The target is a peptidase from Pseudomonas.

Target sequence: MALHIKRQALEQVLAHARRDHPIETCGIVASSLAGQVATRVVPMRNQAASTTFFQFDSREQLQVFRSLEERNEFHQAIYHSHTASEAYPSQDDVEYAGYPEAHHLIVSTWERTKEPVRSFRVLHGKVIEESISILE

Starting minibinder: MKKKKKKKRERMLLEAIISLLAMVIEELFLFANGGMDPDEFKELIKEFFEFFIHLIKKLRKFRRKQ

None of these binders was made or tested, so every structure and binding effect here is a computed prediction.

What happens with the binder swaps M12R and E26K, both in the first helix? Met12 rests against the target's Phe74, His75 and Glu101, while Glu26 only grazes its Gln55.

Result: The pair is predicted to stabilize the complex, and both swaps are carried forward. Arg12 keeps the contact with target Phe74 and hydrogen-bonds to Gln76 and the backbone of Leu33 and Gly35. Lys26 bonds to the target's Gln47, Ser58 and Phe56 backbone. Long hydrogen-bond donors seem to suit these sites, though either swap could account for the gain.

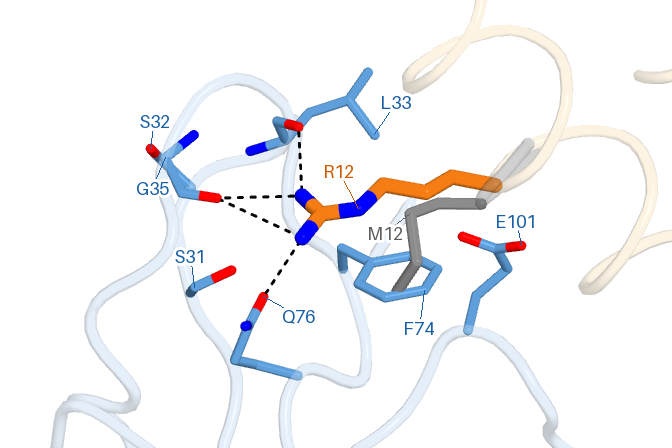
M12R, with the old side chain in gray, the new one in orange, and target residues including Leu33, Gly35, Phe74 and Gln76 in blue. In every panel, a dashed line is a polar contact in that particular model; some don't hold up in repeat predictions, and the text doesn't count them.

How does this design respond to R11K and F48H? Arg11 forms a salt bridge with target Glu101, and Phe48, in the binder's second helix, lightly brushes target Leu62.

Result: This variant is predicted to destabilize the complex and is set aside. Lys11 keeps the salt bridge and His48 settles against Leu62, but the binder's Ala16 and Leu20 lose their hold on target Phe65 and Leu62. Disturbed hydrophobic packing nearby may be the cost.

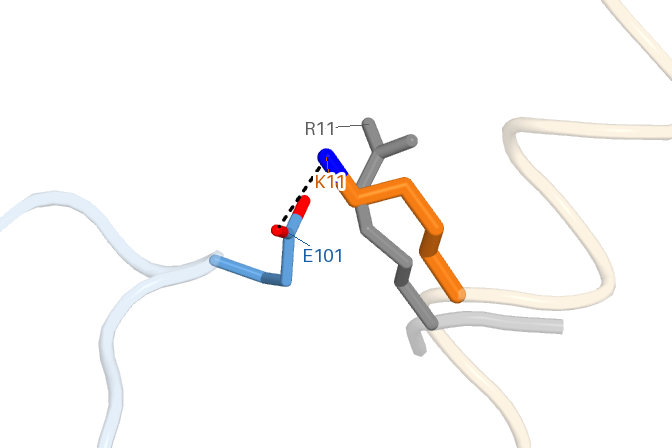
R11K beside target Glu101.

What if Phe48 becomes threonine, in F48T with K58E? Phe48 has only its faint contact with target Leu62, while Lys58, farther along the second helix, pairs with target Glu69.

Result: A large destabilization is predicted, so neither swap stays. Thr48 still hardly reaches Leu62, and Glu58 puts a negative charge next to Glu69. Turning an attraction into a repulsion is the likeliest cause, although the smaller residue at 48 may contribute.

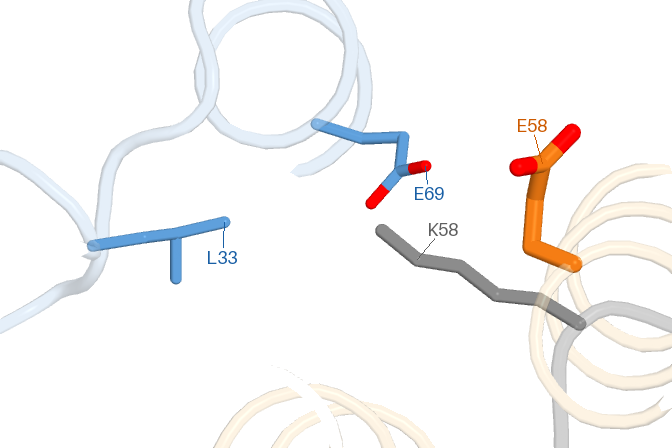
K58E with target Glu69 and Leu33.

What comes of combining E15L and L55K? In the first helix, Glu15 hydrogen-bonds to the target's His75 and Glu101 backbone and lies against its Tyr99. In the second, Leu55 leans on target Glu69.

Result: The swaps are predicted to destabilize the complex strongly and are not adopted. Leu15 meets the target's Phe74, Pro100 and Glu101, and Lys55 gains a salt bridge to Glu69, while binder Lys26 loses hydrogen bonds. The lost polar bonds or the cost of placing a charge at 55 could be responsible; this variant alone cannot separate them.

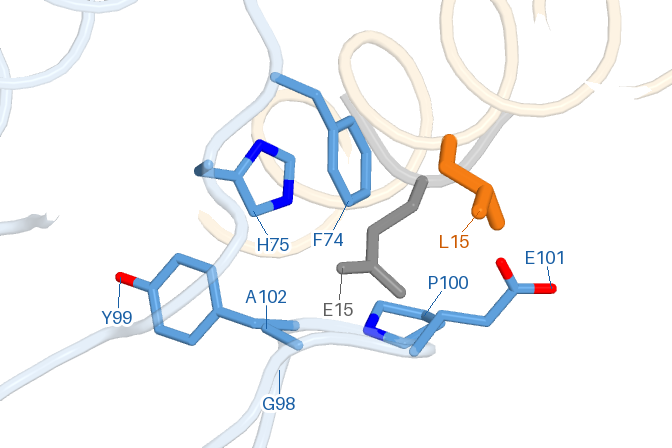
E15L among target Phe74, His75, Tyr99, Pro100 and Glu101.

Where do R11H and E27R, both in the first helix, lead? Arg11 supplies the salt bridge to target Glu101, and Glu27 hydrogen-bonds to target Ser58.

Result: The predicted complex is far less stable than with the best design so far. Arg27 preserves the bond to Ser58, but His11 has no lasting target contact, and binder Glu15 lets go of target His75 and Tyr99. Histidine, shorter and mostly uncharged, is probably a poor partner for Glu101, though the charge reversal at 27 may also matter.

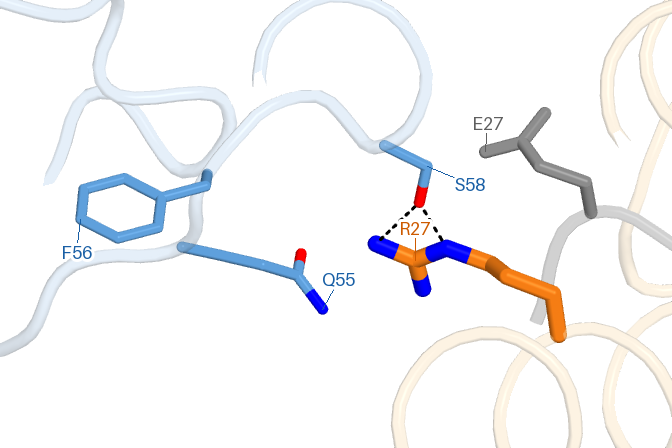
E27R near target Gln55, Phe56 and Ser58.

How do S19N and M23S play out in the middle of the first helix? Ser19 sits against target Tyr99, and Met23 lies across target Ser58 and Gln61.

Result: Together they are predicted to destabilize the complex greatly. Asn19 adds a hydrogen bond to the backbone of target Gly98 and Ser23 makes one to Gln61, but methionine's packing is gone, as are binder Arg12's bonds to the target backbone. New hydrogen bonds must compete with water and may not repay those losses.

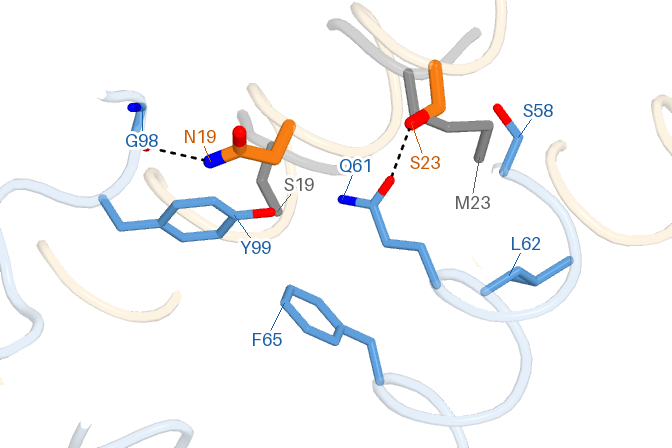
S19N and M23S with target Ser58, Gln61, Gly98 and Tyr99.

What do R12S and L44Q do? Arg12 reaches the target's Leu33, Gly35, Phe74 and Gln76, while Leu44 in the second helix presses on target Arg59.

Result: This variant is predicted to destabilize the complex severely. The binder can no longer be placed reliably on the target, so its new contacts are unknown. Serine is presumably too short to rebuild arginine's network, and glutamine may be a poor substitute for leucine's nonpolar surface.

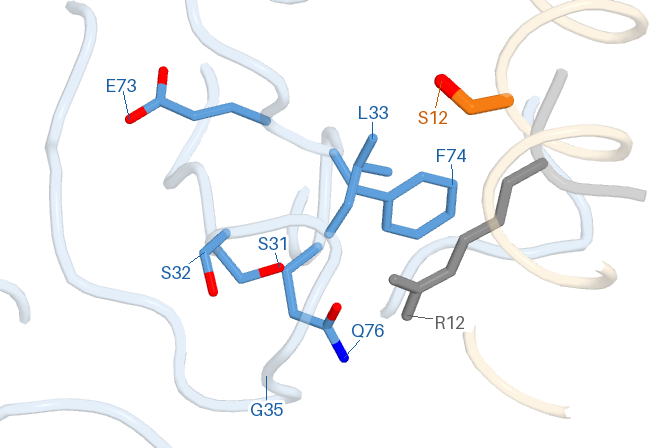
R12S with target Leu33, Gly35, Phe74 and Gln76.

How about K26I with F48Y? Lys26 hydrogen-bonds to the target's Gln47, Ser58 and Phe56 backbone, and Phe48 just skims its Leu62.

Result: Predicted stability falls, and the best design so far stands. Tyr48 bonds to target Gln61 and the Ser58 backbone, but Ile26 only grazes target Tyr96 and Gly98. The binder also loses Arg11's salt bridge and Glu15's bond to target His75, so the losses along the first helix plausibly outweigh what tyrosine adds.

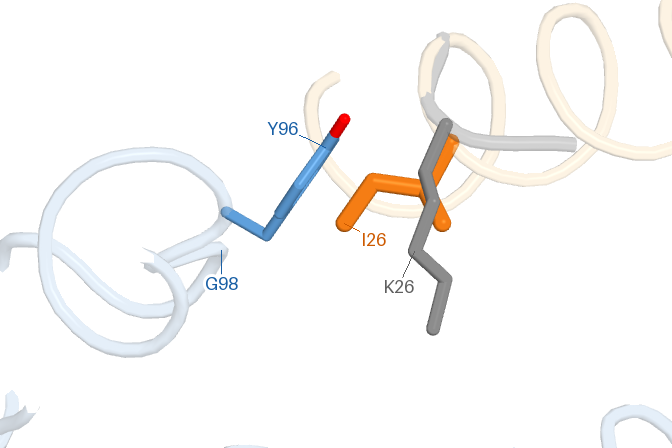
K26I near target Tyr96 and Gly98, with the old binder laid onto the new pose.

What happens when E15L is paired with E47D? Glu15 bonds to the target's His75 and Glu101 backbone. Glu47, in the second helix, forms a salt bridge with target Arg59 and bonds through its own backbone to target Arg66.

Result: This combination is predicted to stabilize the complex, and it joins M12R and E26K in the best design so far. Asp47 keeps both interactions, while Leu15 nestles against the target's Phe74, Pro100 and Glu101. The phenylalanine and proline rings plausibly favor a nonpolar neighbor. Leu15 made the same contacts alongside L55K, which points to Lys55 as the earlier problem, though neither swap here is tested alone.

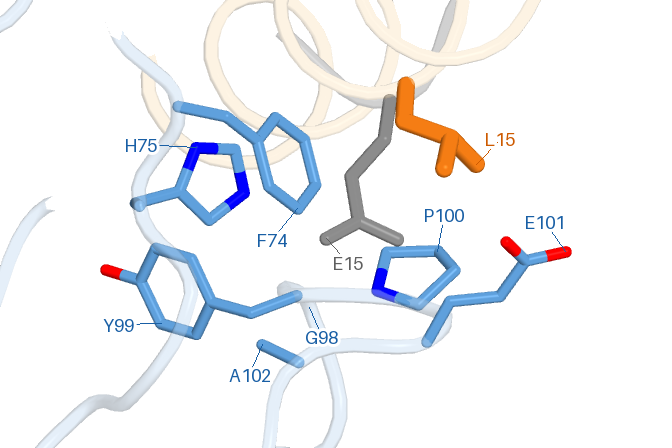
E15L with target Phe74, His75, Pro100 and Glu101.

On this new base, what is the effect of K8A and R11K? Early in the first helix, Lys8 touches target Ala34 and bonds to the backbone of Ala34 and Gly35. Arg11 still pairs with target Glu101.

Result: The prediction is a much less stable complex, and both swaps are dropped. Neither Ala8 nor Lys11 holds a steady contact with the target. Lysine kept the salt bridge in the earlier R11K variant, so it may be a less dependable partner that slips when position 8 also lets go.

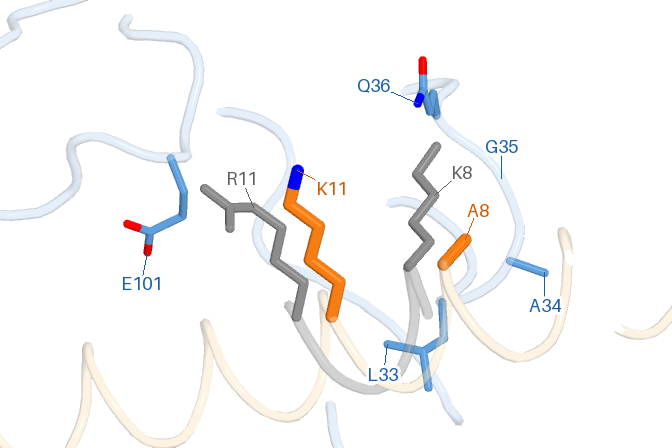
K8A and R11K with target Ala34, Gly35 and Glu101.

Does K8I with E50D change the picture? Lys8 holds the target loop at Ala34 and Gly35, and Glu50 in the second helix scarcely reaches target Arg66.

Result: Predicted stability is essentially unchanged, and the swaps are not kept. Ile8 gives up the hydrogen bonds but stays against Ala34, while Asp50 remains peripheral. Nonpolar contact may be enough at position 8.

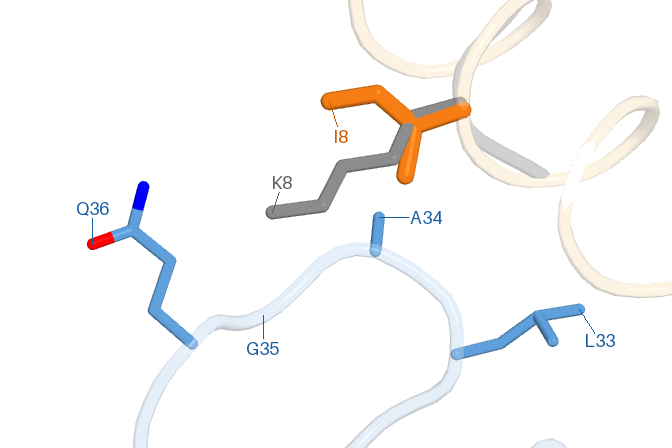
K8I beside the target loop from Leu33 to Gln36.

What do the branched side chains of A16T and S19V bring? Ala16 and Ser19 both touch target Phe65, and Ser19 also meets target Tyr99 and bonds to the Gly98 backbone.

Result: The complex is predicted to be about as stable as before, so the best design so far stays. Val19 keeps Phe65 and Tyr99 without the hydrogen bond, and Thr16 makes only glancing contacts. Elsewhere the binder's Ile18 and Leu20 lose contacts while its Lys26 and Phe48 gain some, perhaps balancing out.

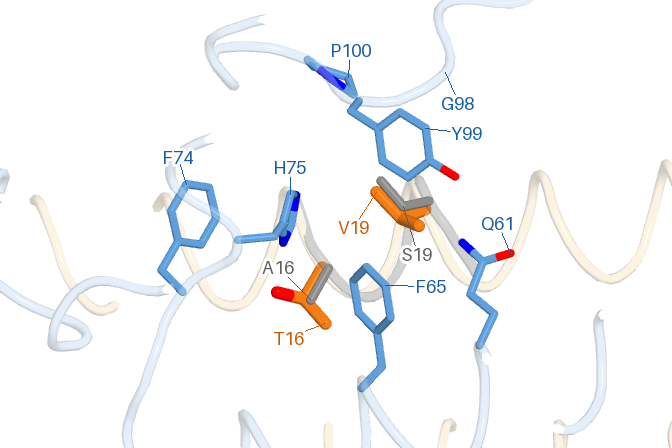
S19V and A16T with target Phe65, Phe74, Gly98 and Tyr99.

How does the first helix take two more positive charges, L15K and E27R? Leu15 lies against the target's Phe74, Pro100 and Glu101, and Glu27 bonds to its Ser58.

Result: They are predicted to destabilize the complex sharply. Lys15 touches only Glu101, without a salt bridge, and binder Arg11 loses its own bridge to that residue. Arg27 still bonds to Ser58. Lost nonpolar packing at 15 is a likely cause, but both variants containing E27R fare much worse, so it remains a suspect.

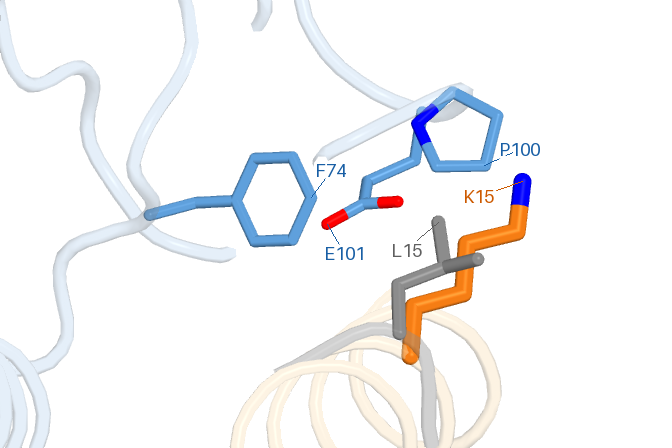
L15K with target Phe74, Pro100 and Glu101.

What follows from shortening two second-helix side chains with L44V and E50A? Leu44 contacts target Ser58 and Arg59, while Glu50 is at the edge of target Arg66's reach.

Result: The variant is predicted to destabilize the complex. Val44 retains Arg59 but not Ser58, Ala50 makes no steady contact, and binder Leu20 parts from target Leu62. Valine may simply be too short to fill leucine's place.

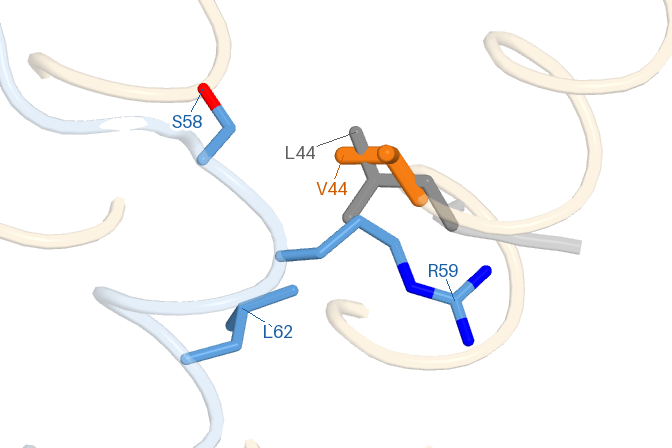
L44V near target Ser58, Arg59 and Leu62.

And R9F with L20V, both in the first helix? Arg9 lies along target Leu33 and Ala34, and Leu20 meets Leu62 and Phe65 on the target's helix.

Result: A large loss of stability is predicted. Phe9 keeps only Leu33, Val20 has no lasting contact, and the binder's Leu15, Ala16 and Ile18 all lose packing. Shortening residue 20 probably loosens the hydrophobic center of the interface, though the ring at 9 may share the blame.

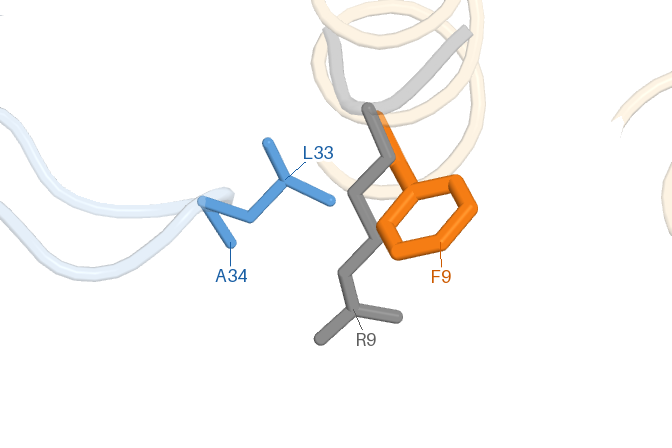
R9F beside target Leu33 and Ala34.

How do the neighboring swaps L15F and A16S fare? Leu15 contacts the target's Phe74, Pro100 and Glu101, and Ala16 rests on its Phe65.

Result: These swaps are predicted to destabilize the complex. Phe15 keeps Pro100 and Glu101 but loses Phe74, while Ser16 stays against Phe65. A flat, rigid ring may fit less well than leucine, or a hydroxyl at 16 may carry a cost, although threonine was tolerated there alongside S19V.

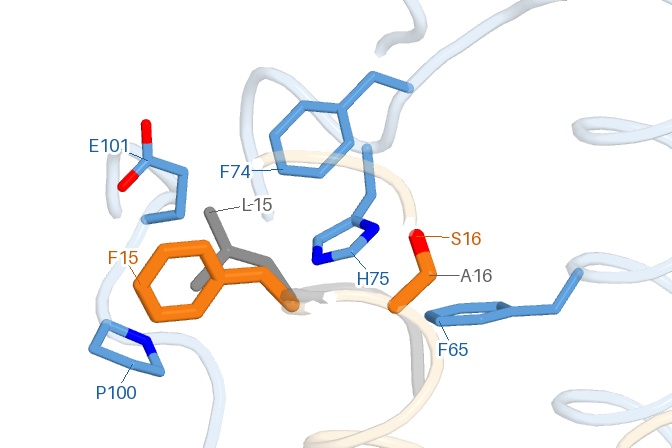
L15F and A16S with target Phe65, Phe74, Pro100 and Glu101.

What about L15M together with L44N? Leu15 sits on the target's Phe74, Pro100 and Glu101, and Leu44 on its Ser58 and Arg59.

Result: The modelled complex is much less stable. Met15 keeps the same partners, whereas Asn44 trades its packing for a hydrogen bond to Arg59, and binder Leu20 loses target Leu62. Position 44 is the likelier cause, consistent with the setbacks in the variants carrying glutamine or valine there.

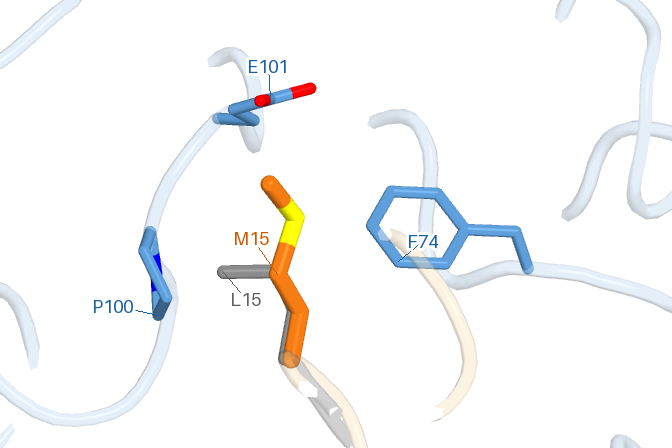
L15M with target Phe74, Pro100 and Glu101.

What do R9Y and K26P change? Arg9 touches target Leu33 and Ala34, and Lys26, in the best design so far, rests against target Tyr96.

Result: The pair is predicted to destabilize the complex and is not kept. Tyr9 holds only Leu33, as phenylalanine did, and Pro26 has no steady contact. The binder's Ala16, Ser19 and Leu20 also lose interactions, possibly because proline, which cannot donate a backbone hydrogen bond, distorts the helix.

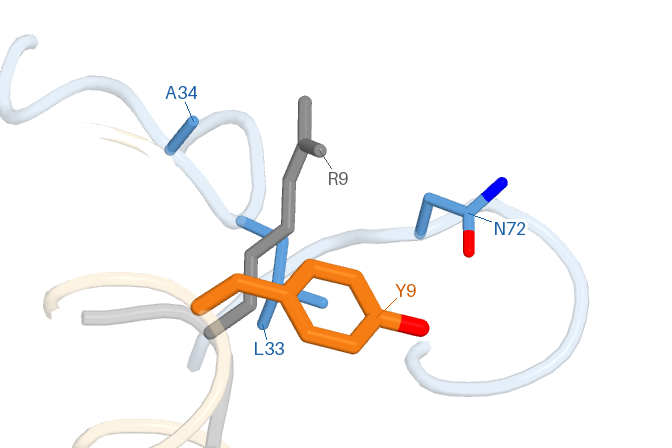
R9Y with target Leu33, Ala34 and Asn72.

The best design overall carries M12R, E15L, E26K and E47D. Its interface is modelled with confidence, and it is predicted to form a more stable complex than the starting binder.

Final sequence: MKKKKKKKRERRLLLAIISLLAMVIKELFLFANGGMDPDEFKELIKDFFEFFIHLIKKLRKFRRKQ

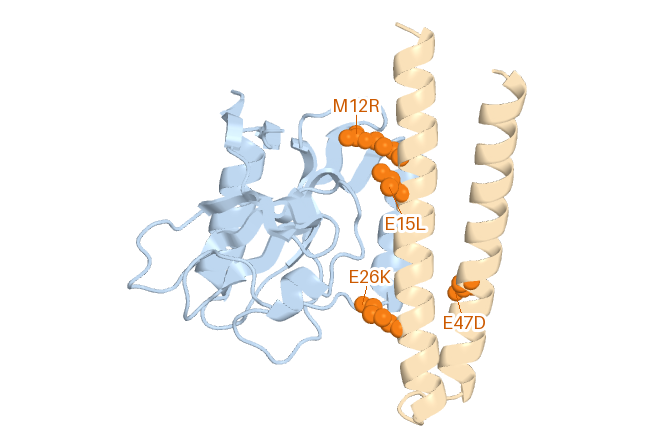
The final complex, with the target in pale blue, the binder in pale orange and the side chains that differ from the start as orange spheres.

So what does this target want from a binder? Because the swaps came in pairs, each preference is an inference. The predictions favor a largely nonpolar center on the binder's first helix: leucine at 15 against target Phe74 and Pro100, leucine at 20 against Leu62 and Phe65, small residues at 16 and 19, and methionine at 23 over Ser58 and Gln61. On the second helix they favor leucine at 44 against target Ser58 and Arg59. Binder Phe51 also lies along the target's helix, but was never varied.

Around that center, the predictions favor matched polar partners: arginine at 12 for the target's Gln76 and the backbone of Leu33 and Gly35, arginine at 11 for Glu101, an acidic residue at 47 for Arg59, and lysine at 58 for Glu69. Binder Arg9, Lys26 and Glu27 are retained, while position 8 accepts lysine or isoleucine. The predictions disfavor variants that put a negative charge at 58, lysine at 15 or 55, arginine at 27, an aromatic ring at 9 or proline at 26, and those that give positions 12, 20, 23 or 44 a shorter or more polar side chain, even when a new hydrogen bond appears.